The target is the HTH-type transcriptional regulator SarZ, from Bacilli.

Target sequence: MDLNQYWTDIYYYLHYTHGEEKVTHQMIRIMQHIDKKERVGVRDIAHLLQISQNTASEHMKRLIQKGYVEKGRDPKDERKVVLSLTPNGKNILFHHTSLDEKKLEAVYTHLSKEEQAMIEAAFRRLSEEAKRCFSS

Starting minibinder: GDDDEPLTLDQVIDLLPYEDAIGVQYLLFEARGDAREIDKIIKLMIRLARQELRDARHDPELTPRQRREDVRLYRRAIRSLRRELRRARRRQ

Here is the predicted structure of the unmutated complex.
């Protein structure tokens, strides 16, 4: 049994129940990319999804219409349009991609403080290394 | 350009509501290639895509253009899944 099995179990049992807002997996991929990367434009979304820039632009228009994404100017090049999440967009992304803290706390009541610290240290190290390997 | 090329399972998953997509991915991982389990999962995906098709037809917040595009896309997804279901059953 490997880390992937443990991860899929953890997410399956501990994720938030979805809300009334319909957000597709593709919308979440777009929003997560905007959240994790800097200076994201329509071209970057087209590359992420392997689609045309026209199609990526239509996806962005829908996300802006829903109030999840907004346009801005690149601080280093004001001719360039960049995308960022609105506060609503950040909340929707968090709700769909994070563990439900109430469920996590319920599980933690069955773990010692030492076990909790070990888990958190392990996840922190993995997160840091994943960022190091794939951000440059 | 041929718009009738079948969608892959991953492409169909991208079109589903996020929680449904994650659930389908989990089930596919758990199936470990078992043809009977994969058959059940494809049937589930068809049911989910049919619901998205119905919702697109009746969603008052979609523009007419958005509705036409979504209806076309979910119909294509359903056709692709039905094709995949036939292929999975032949492999047994």
């Amino acid at each position: 049994m490997d880390l992937n099995q443990y991860w899929t179990d953890i997410y399956y049992y501990l994720h938030y129940t979805h809300g009334e807002e319909k957000v597709t997996h593709q919308m979440i991929r777009i929003m997560q990319h905007i959240d994790k990367k800097e200076r994201v434009g329509v071209r970057d979304i087209a590359h992420l999804l392997q689609i045309s820039q026209n199609t990526a632009s239509e996806h962005m228009k829908r996300l802006i219409q829903k109030g999840y994404v907004e346009k801005g100017r690149d601080p280093k090049d004001e001719r360039k349009v960049v995308l960022s999440l609105t506060p609503n967009g950040k909340n929707i992304l968090f709700h769909h991609t994070s563990l439900d803290e109430k469920k996590l706390e319920a599980v933690y009541t069955h773990l010692s403080k030492e076990e909790q610290a070990m888990i958190e240290a392990a996840f922190r190290r993995l997160s840091e290394e994943a960022k190091r390997c794939f951000s440059s | 350009g041929d718009d009738d090329e079948p969608l892959t399972l991953d492409q169909v998953i991208d079109l589903l509501p996020y929680e449904d997509a994650i659930g389908v991915q989990y089930l596919l991982f758990e199936a470990r290639g078992d043809a009977r389990e994969i058959d059940k999962i494809i049937k589930l995906m068809i049911r989910l895509a049919r619901q998205e098709l119905r919702d697109a037809r009746h969603d008052p917040e979609l523009t007419p253009r958005q509705r036409r595009e979504d209806v076309r896309l979910y119909r294509r997804a359903i056709r692709s899944l039905r094709r995949e279901l036939r292929r999975a059953r032949r492999r047994q």

All structures and effects on binding here are computed predictions, not measurements.

The first design, Tyr26Lys + Glu52Ile, is about as likely to bind as the start, by the model. The binder's Tyr26 only grazes target Thr8, whereas Lys26 lies against the target's Thr8, Asp9 and Tyr12 and forms a salt bridge with Asp9. Meanwhile, binder positions 52 and 55 both lose their salt bridges to target Lys22. The gains and losses may cancel, and the start remains the working design.

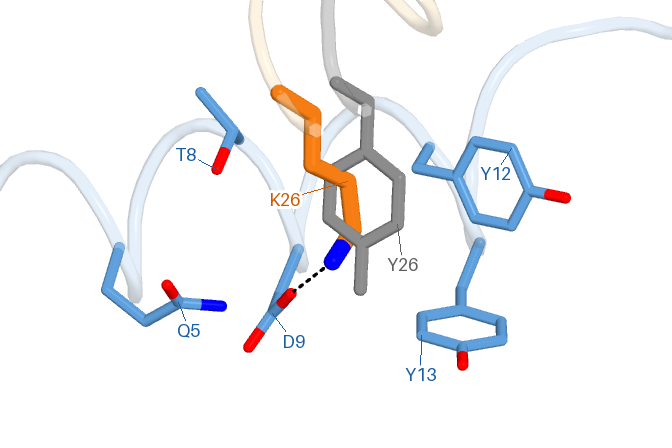
Tyr26Lys, with the old side chain in gray, the new one in orange, and target Gln5, Thr8, Asp9, Tyr12 and Tyr13 in blue. These views use one predicted model apiece and draw its polar contacts as dashes; the text goes by what most predictions agree on, which may be fewer bonds.

Leu15Pro + Asp70Pro is strongly disfavored by the calculation. Binder position 15 skims target Thr24 either way, but Pro70 gives up the salt bridge to target Arg62, and the binder's Gln66 loses hold of target Arg62 and Gln65. Proline lacks a backbone NH, so it could also distort the binder's fourth helix. Neither edit is kept.

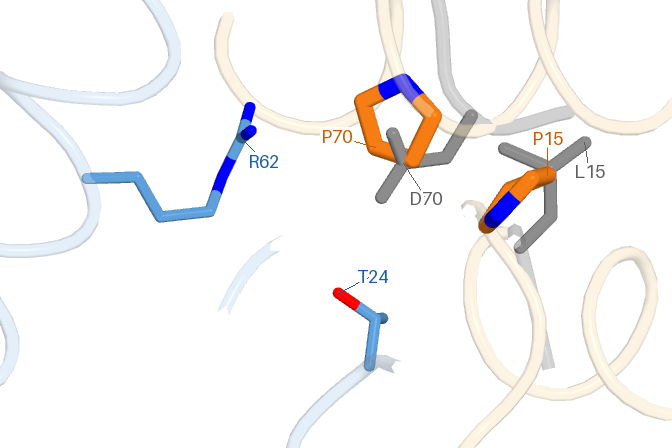
Asp70Pro and Leu15Pro, shown with target Thr24 and Arg62.

Leu15Pro alone leaves predicted binding essentially unchanged and is not adopted. Proline has the same marginal contact with target Thr24 as leucine, and binder Asp14 adds a backbone hydrogen bond with target His25. That points to Asp70Pro as the damaging half of the previous pair.

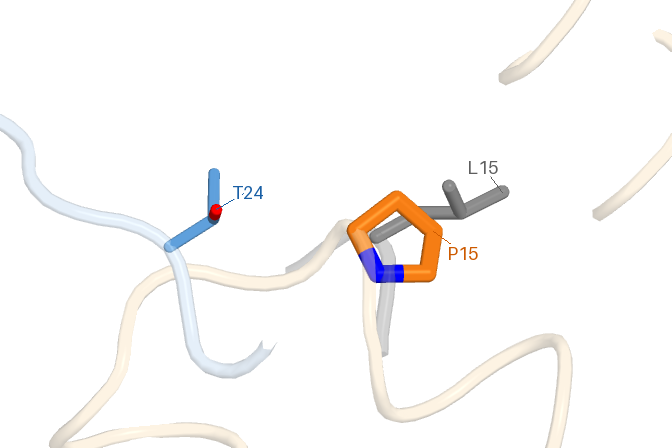
Leu15Pro beside target Thr24.

With Leu16Phe + Gln66Ile, the model finds binding far less likely. Binder residue 16, in a loop, keeps its backbone hydrogen bond with target His25. Binder Gln66 rests against target Arg62 and hydrogen-bonds to target Gln65, while isoleucine, with no polar group to offer, hardly reaches either. That loss is a plausible cause, though the phenylalanine may contribute.

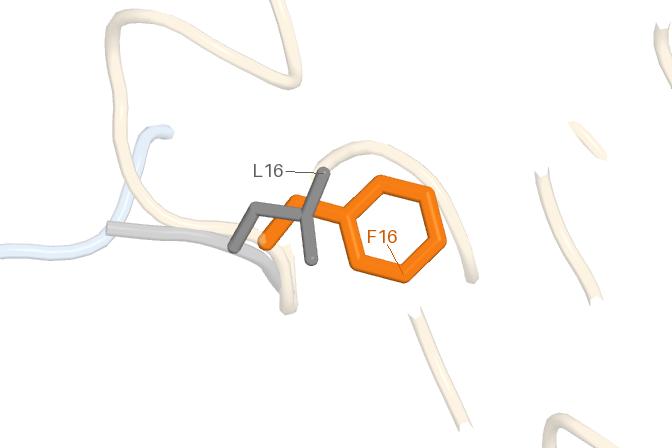
Leu16Phe, with no target residue near enough to be drawn.

The calculation heavily disfavors Leu16Glu. Leucine's link to target His25 runs through the backbone, which glutamate could in principle supply, yet the model can no longer place the binder reliably. Perhaps the hydrophobic side chain helps hold this binder loop in shape.

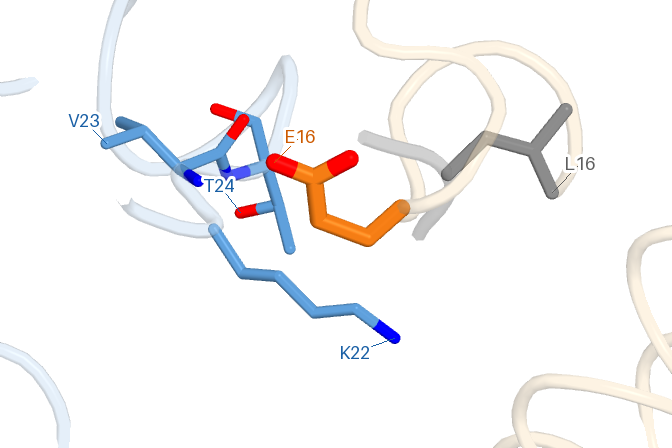
Leu16Glu laid onto the working design's pose, near target Lys22, Val23 and Thr24.

Asp55Asn + Arg65Gln makes no real difference to predicted binding. The neutral amides give up the salt bridges from binder Asp55 to target Lys22 and from binder Arg65 to target Glu58, and find no lasting replacements. These bridges look dispensable here, possibly in part because binder Glu52 remains available to Lys22. The start is still the working design.

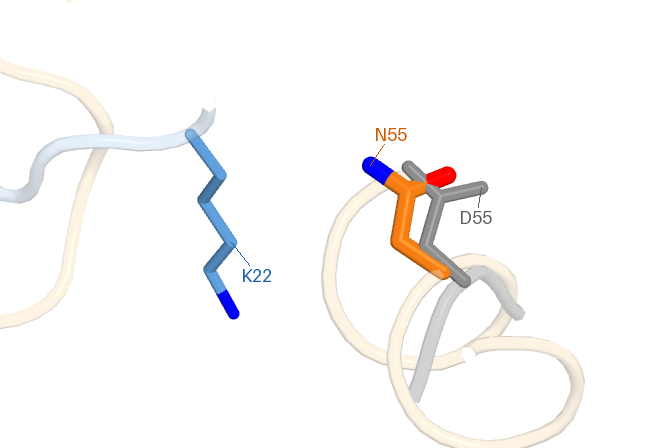
Asp55Asn next to target Lys22.

Arg32Thr is much less likely to bind, by the model. The binder's Arg32 sits in a loop with no persistent target contact, but with threonine there the placement of the whole binder becomes uncertain. The interface contacts don't explain this result.

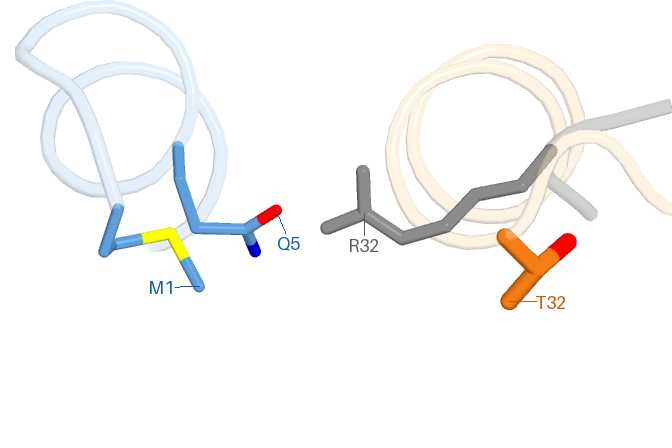
Arg32Thr superimposed on the working design's pose, with target Met1 and Gln5.

Tyr18Asn + Asp55Glu is favored by the calculation and becomes the working design. At the start of the binder's second helix, Tyr18 makes a backbone hydrogen bond with target Val23 and leans on target His25, Ile28 and His96. Asn18 keeps the Val23 bond and the packing against His25 and Ile28, and adds hydrogen bonds to His25 and the backbone of His96, while binder Asp14 loses its hydrogen bond to His25. Binder Glu55 preserves the salt bridge to target Lys22. A small amide that both donates and accepts hydrogen bonds may suit this histidine-lined site better than a large ring, although the pair doesn't separate the two edits.

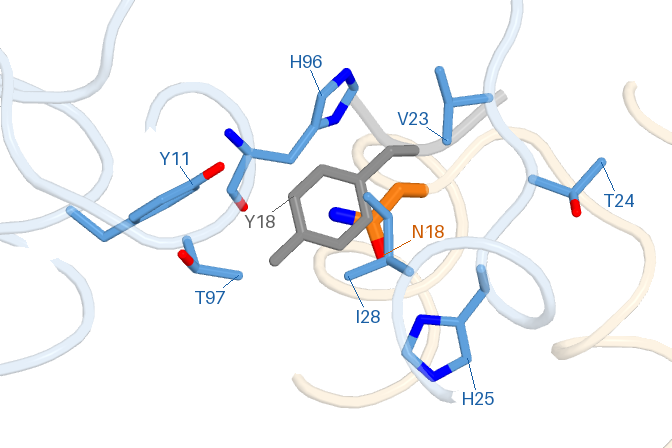
Tyr18Asn among target Tyr11, Val23, Thr24, His25, Ile28, His96 and Thr97.

Asn18Tyr + Ala21Lys makes binding far less likely in the model. Binder Asn18 and Ala21 both sit against target His25, and the variant has no dependable docked position. Since the starting design docks with tyrosine, I suspect the long, charged lysine crowds His25, but losing the asparagine's hydrogen bonds may matter too.

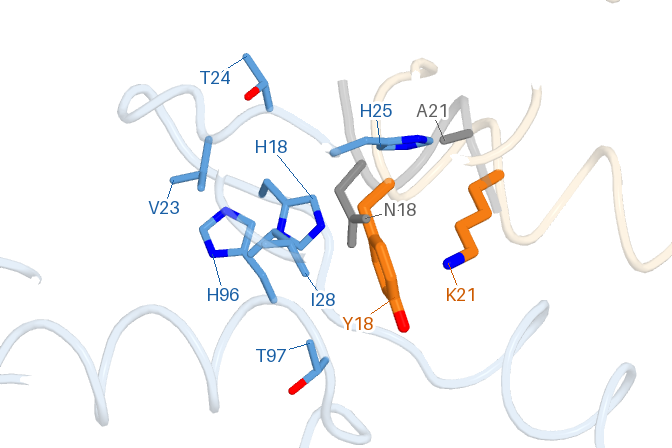
Asn18Tyr and Ala21Lys, with target residues including Val23, His25, Ile28 and His96.

For Leu15Tyr + Glu19Ser, the calculation shows no preference, so the working design stands. Binder Tyr15 only brushes target Thr24 and Gln26, while Ser19 settles against target His18, which glutamate scarcely reaches. Elsewhere, binder Glu69 gains a salt bridge to target Arg62, and binder Asn18 loses its bond to the backbone of target His96.

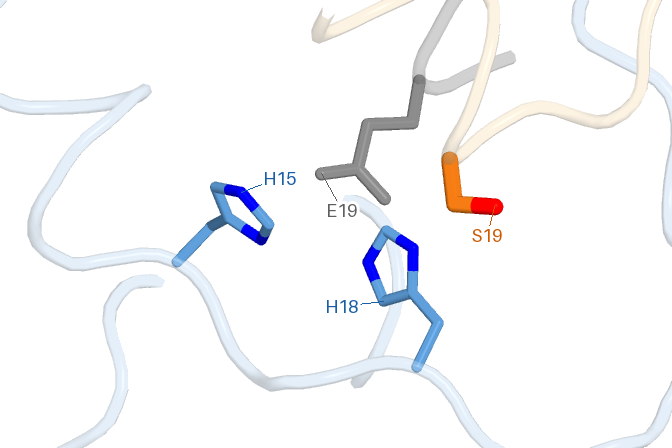
Glu19Ser near target His15 and His18.

Glu19Pro + Arg65Lys is neither more nor less likely to bind, by the model, and is set aside. Binder Lys65 keeps the positive charge and the salt bridge to target Glu58. Pro19 rests against target His96, whose backbone again loses its bond with binder Asn18. Proline is often tolerated in the first turn of a helix, which may be why it fits here.

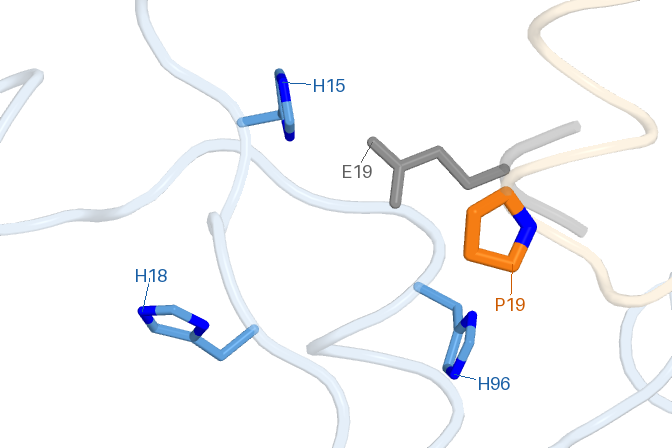
Glu19Pro with target His15, His18 and His96.

Glu19Leu is sharply disfavored by the calculation. The binder's glutamate makes only a glancing contact with target His18, yet the leucine variant cannot be placed with confidence. Given the serine and proline designs, lost charge is an unlikely cause. A bulky hydrophobic group may be the trouble, but the contacts don't show why.

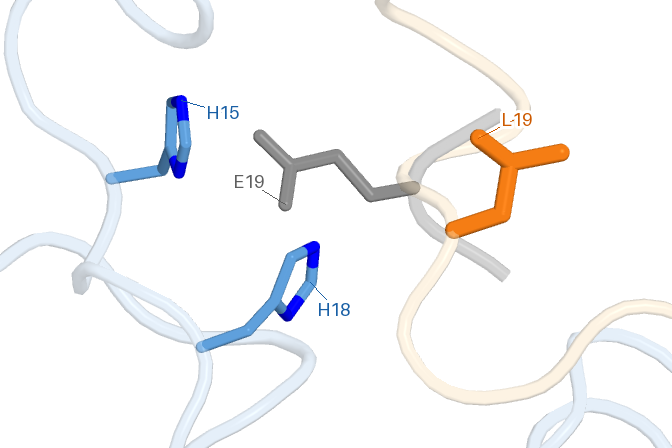
Glu19Leu alongside target His15 and His18.

The model rates Phe29Thr about level with the working design, which stays as it is. On the binder's second helix, phenylalanine contacts target Asn4 and threonine contacts target Thr8 instead, so the ring seems unnecessary. Binder Glu69 also comes near the like-charged target Glu58, with no evident net cost.

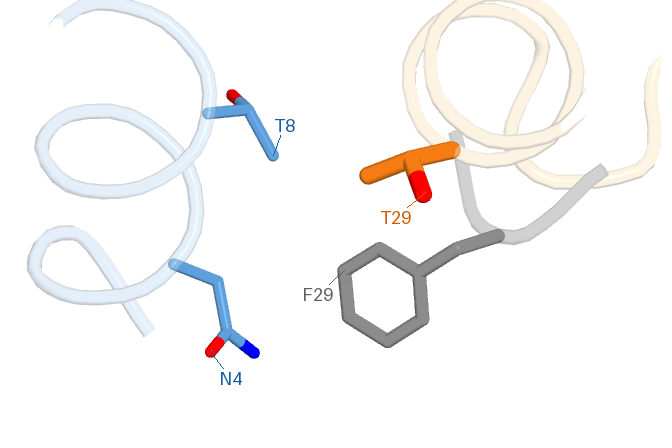
Phe29Thr with target Asn4 and Thr8.

Glu19Ser by itself is neutral in the calculation and is not carried forward. The serine again turns a faint contact with target His18 into closer packing. A snugger contact on its own evidently need not improve predicted binding.

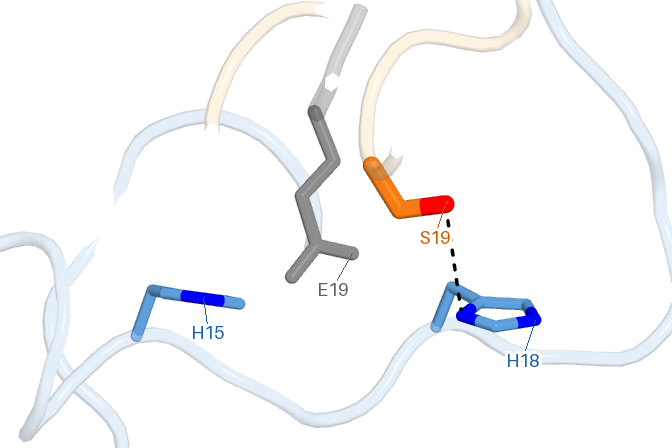
Glu19Ser beside target His15 and His18.

Asp14Gln + Asp70Tyr is far less likely to bind, by the model, and docks differently. Binder Asp14 has a backbone hydrogen bond with target Gln26 and a salt bridge with target Arg29, whereas Gln14 merely skirts target Arg29, Leu48 and Leu49. Binder Tyr70 trades the salt bridge with target Arg62 for packing against target Gln26, Ile51 and His59, plus a hydrogen bond to His59. The aspartate–arginine pairs probably help set the binder's orientation, though their separate shares are unknown.

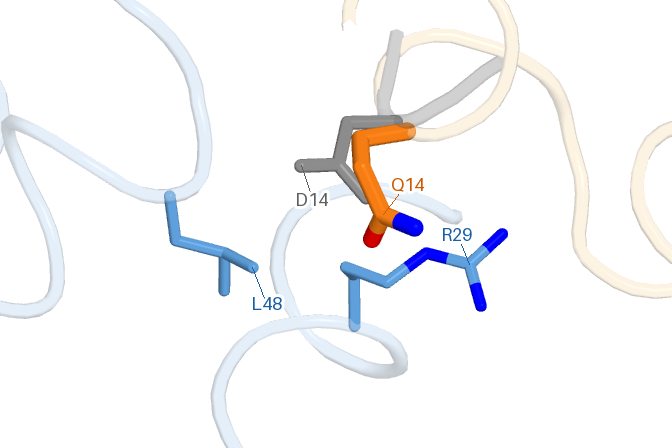
Asp14Gln near target Arg29 and Leu48, with the old binder laid onto the new pose.

Glu30Gln is more likely to bind, by the model, and joins Tyr18Asn + Asp55Glu in the working design. On the binder's second helix, Glu30 hardly engages target Gln5, while Gln30 hydrogen-bonds to it. The amide has similar reach and adds a hydrogen-bond donor, and dropping the negative charge may also help near target Asp9. The gain comes even though binder Asn18 loses its bond to the backbone of target His96.

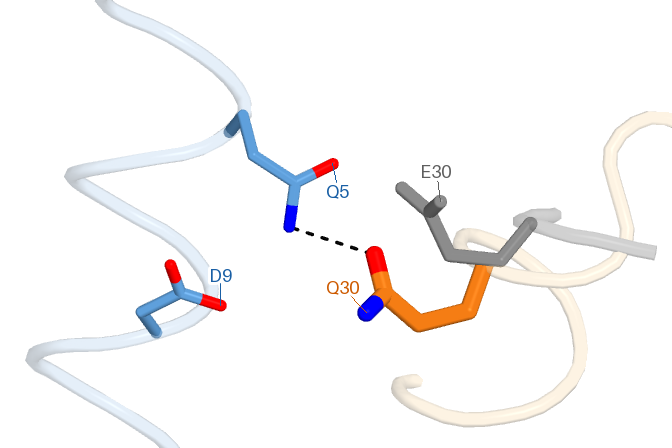
Glu30Gln with target Gln5 and Asp9.

Leu16Phe + Ala21Gly is disfavored by a wide margin in the calculation. Binder Phe16 retains the backbone bond with target His25, but Gly21 lacks the methyl group that lies against that histidine, and glycine also tends to loosen helices. Both designs containing Phe16 fare badly, so the loss can't be pinned on glycine alone.

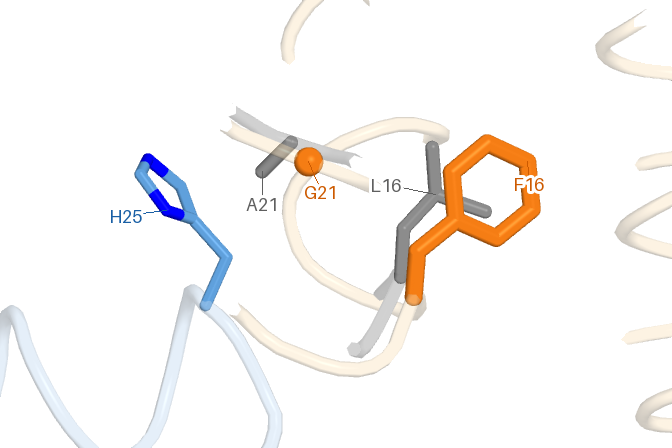
Leu16Phe and Ala21Gly around target His25.

With Arg32Phe + Glu52Gln, modelled binding is much less likely, and neither edit is kept. Binder position 32 loses a faint contact with target Gln5, and Gln52 cannot form the salt bridge to target Lys22. Binder Arg65 also loses its bridge to target Glu58, although Asn18 regains its bond to the backbone of target His96. Earlier designs tolerate losing Glu52 but not Arg32, which makes position 32 the likelier cause without proving it.

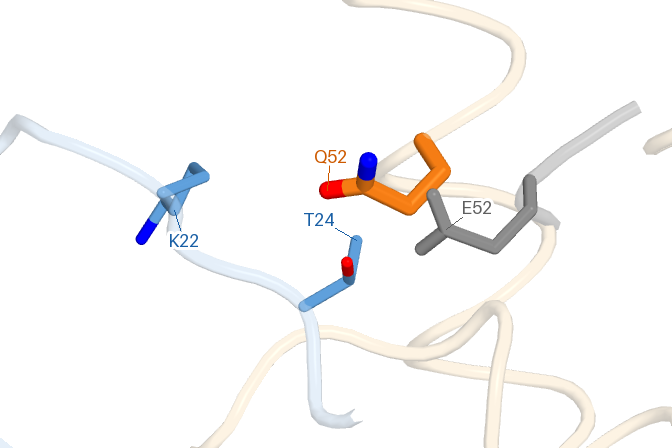
Glu52Gln beside target Lys22 and Thr24.

The best design overall is Tyr18Asn + Glu30Gln + Asp55Glu. By the model, it is far more likely to bind than the start, and its interface is confidently predicted.

Final sequence: GDDDEPLTLDQVIDLLPNEDAIGVQYLLFQARGDAREIDKIIKLMIRLARQELREARHDPELTPRQRREDVRLYRRAIRSLRRELRRARRRQ

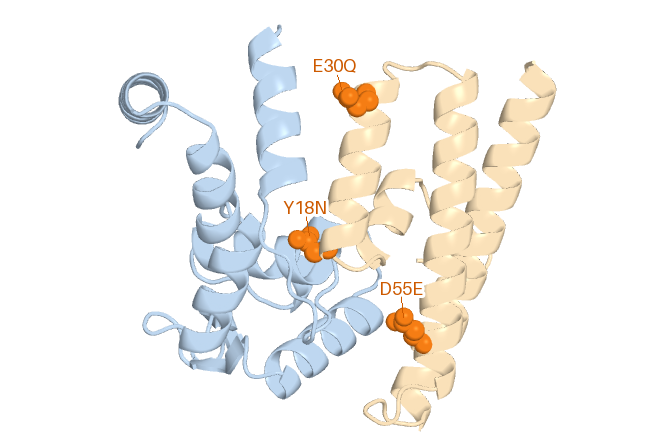
The final complex, with the target in pale blue, the binder in pale orange, and the side chains from Tyr18Asn + Glu30Gln + Asp55Glu as orange spheres.

For this target, the predictions favor a close fit around its His25. Binder residues 14, 16 and 18 form backbone hydrogen bonds with target Gln26, His25 and Val23, respectively, while binder Ile13 and Ala21 lie against the histidine. The preferred combination has leucine at 16, a compact hydrogen-bonding asparagine at 18 and alanine at 21. Further along the binder's second helix, Ile22, Tyr26 and Phe29 cover the target's N-terminal stretch, and a neutral amide at 30 is favored over an acid for pairing with target Gln5.

The predictions also favor keeping the binder's aspartates at 14 and 70, opposite target Arg29 and Arg62, and its polar Gln66, opposite target Gln65, though that evidence comes from paired edits. The binder's acids at 52 and 55 and its positive charge at 65 appear more negotiable, and positions 15, 26 and 29 accept the replacements tried. In the binder, the calculations argue against proline at 70, leucine at 19, glutamate at 16 and, less certainly, phenylalanine at 16 or lysine or glycine at 21. They also favor leaving Arg32 in place, even though it has almost no contact with the target.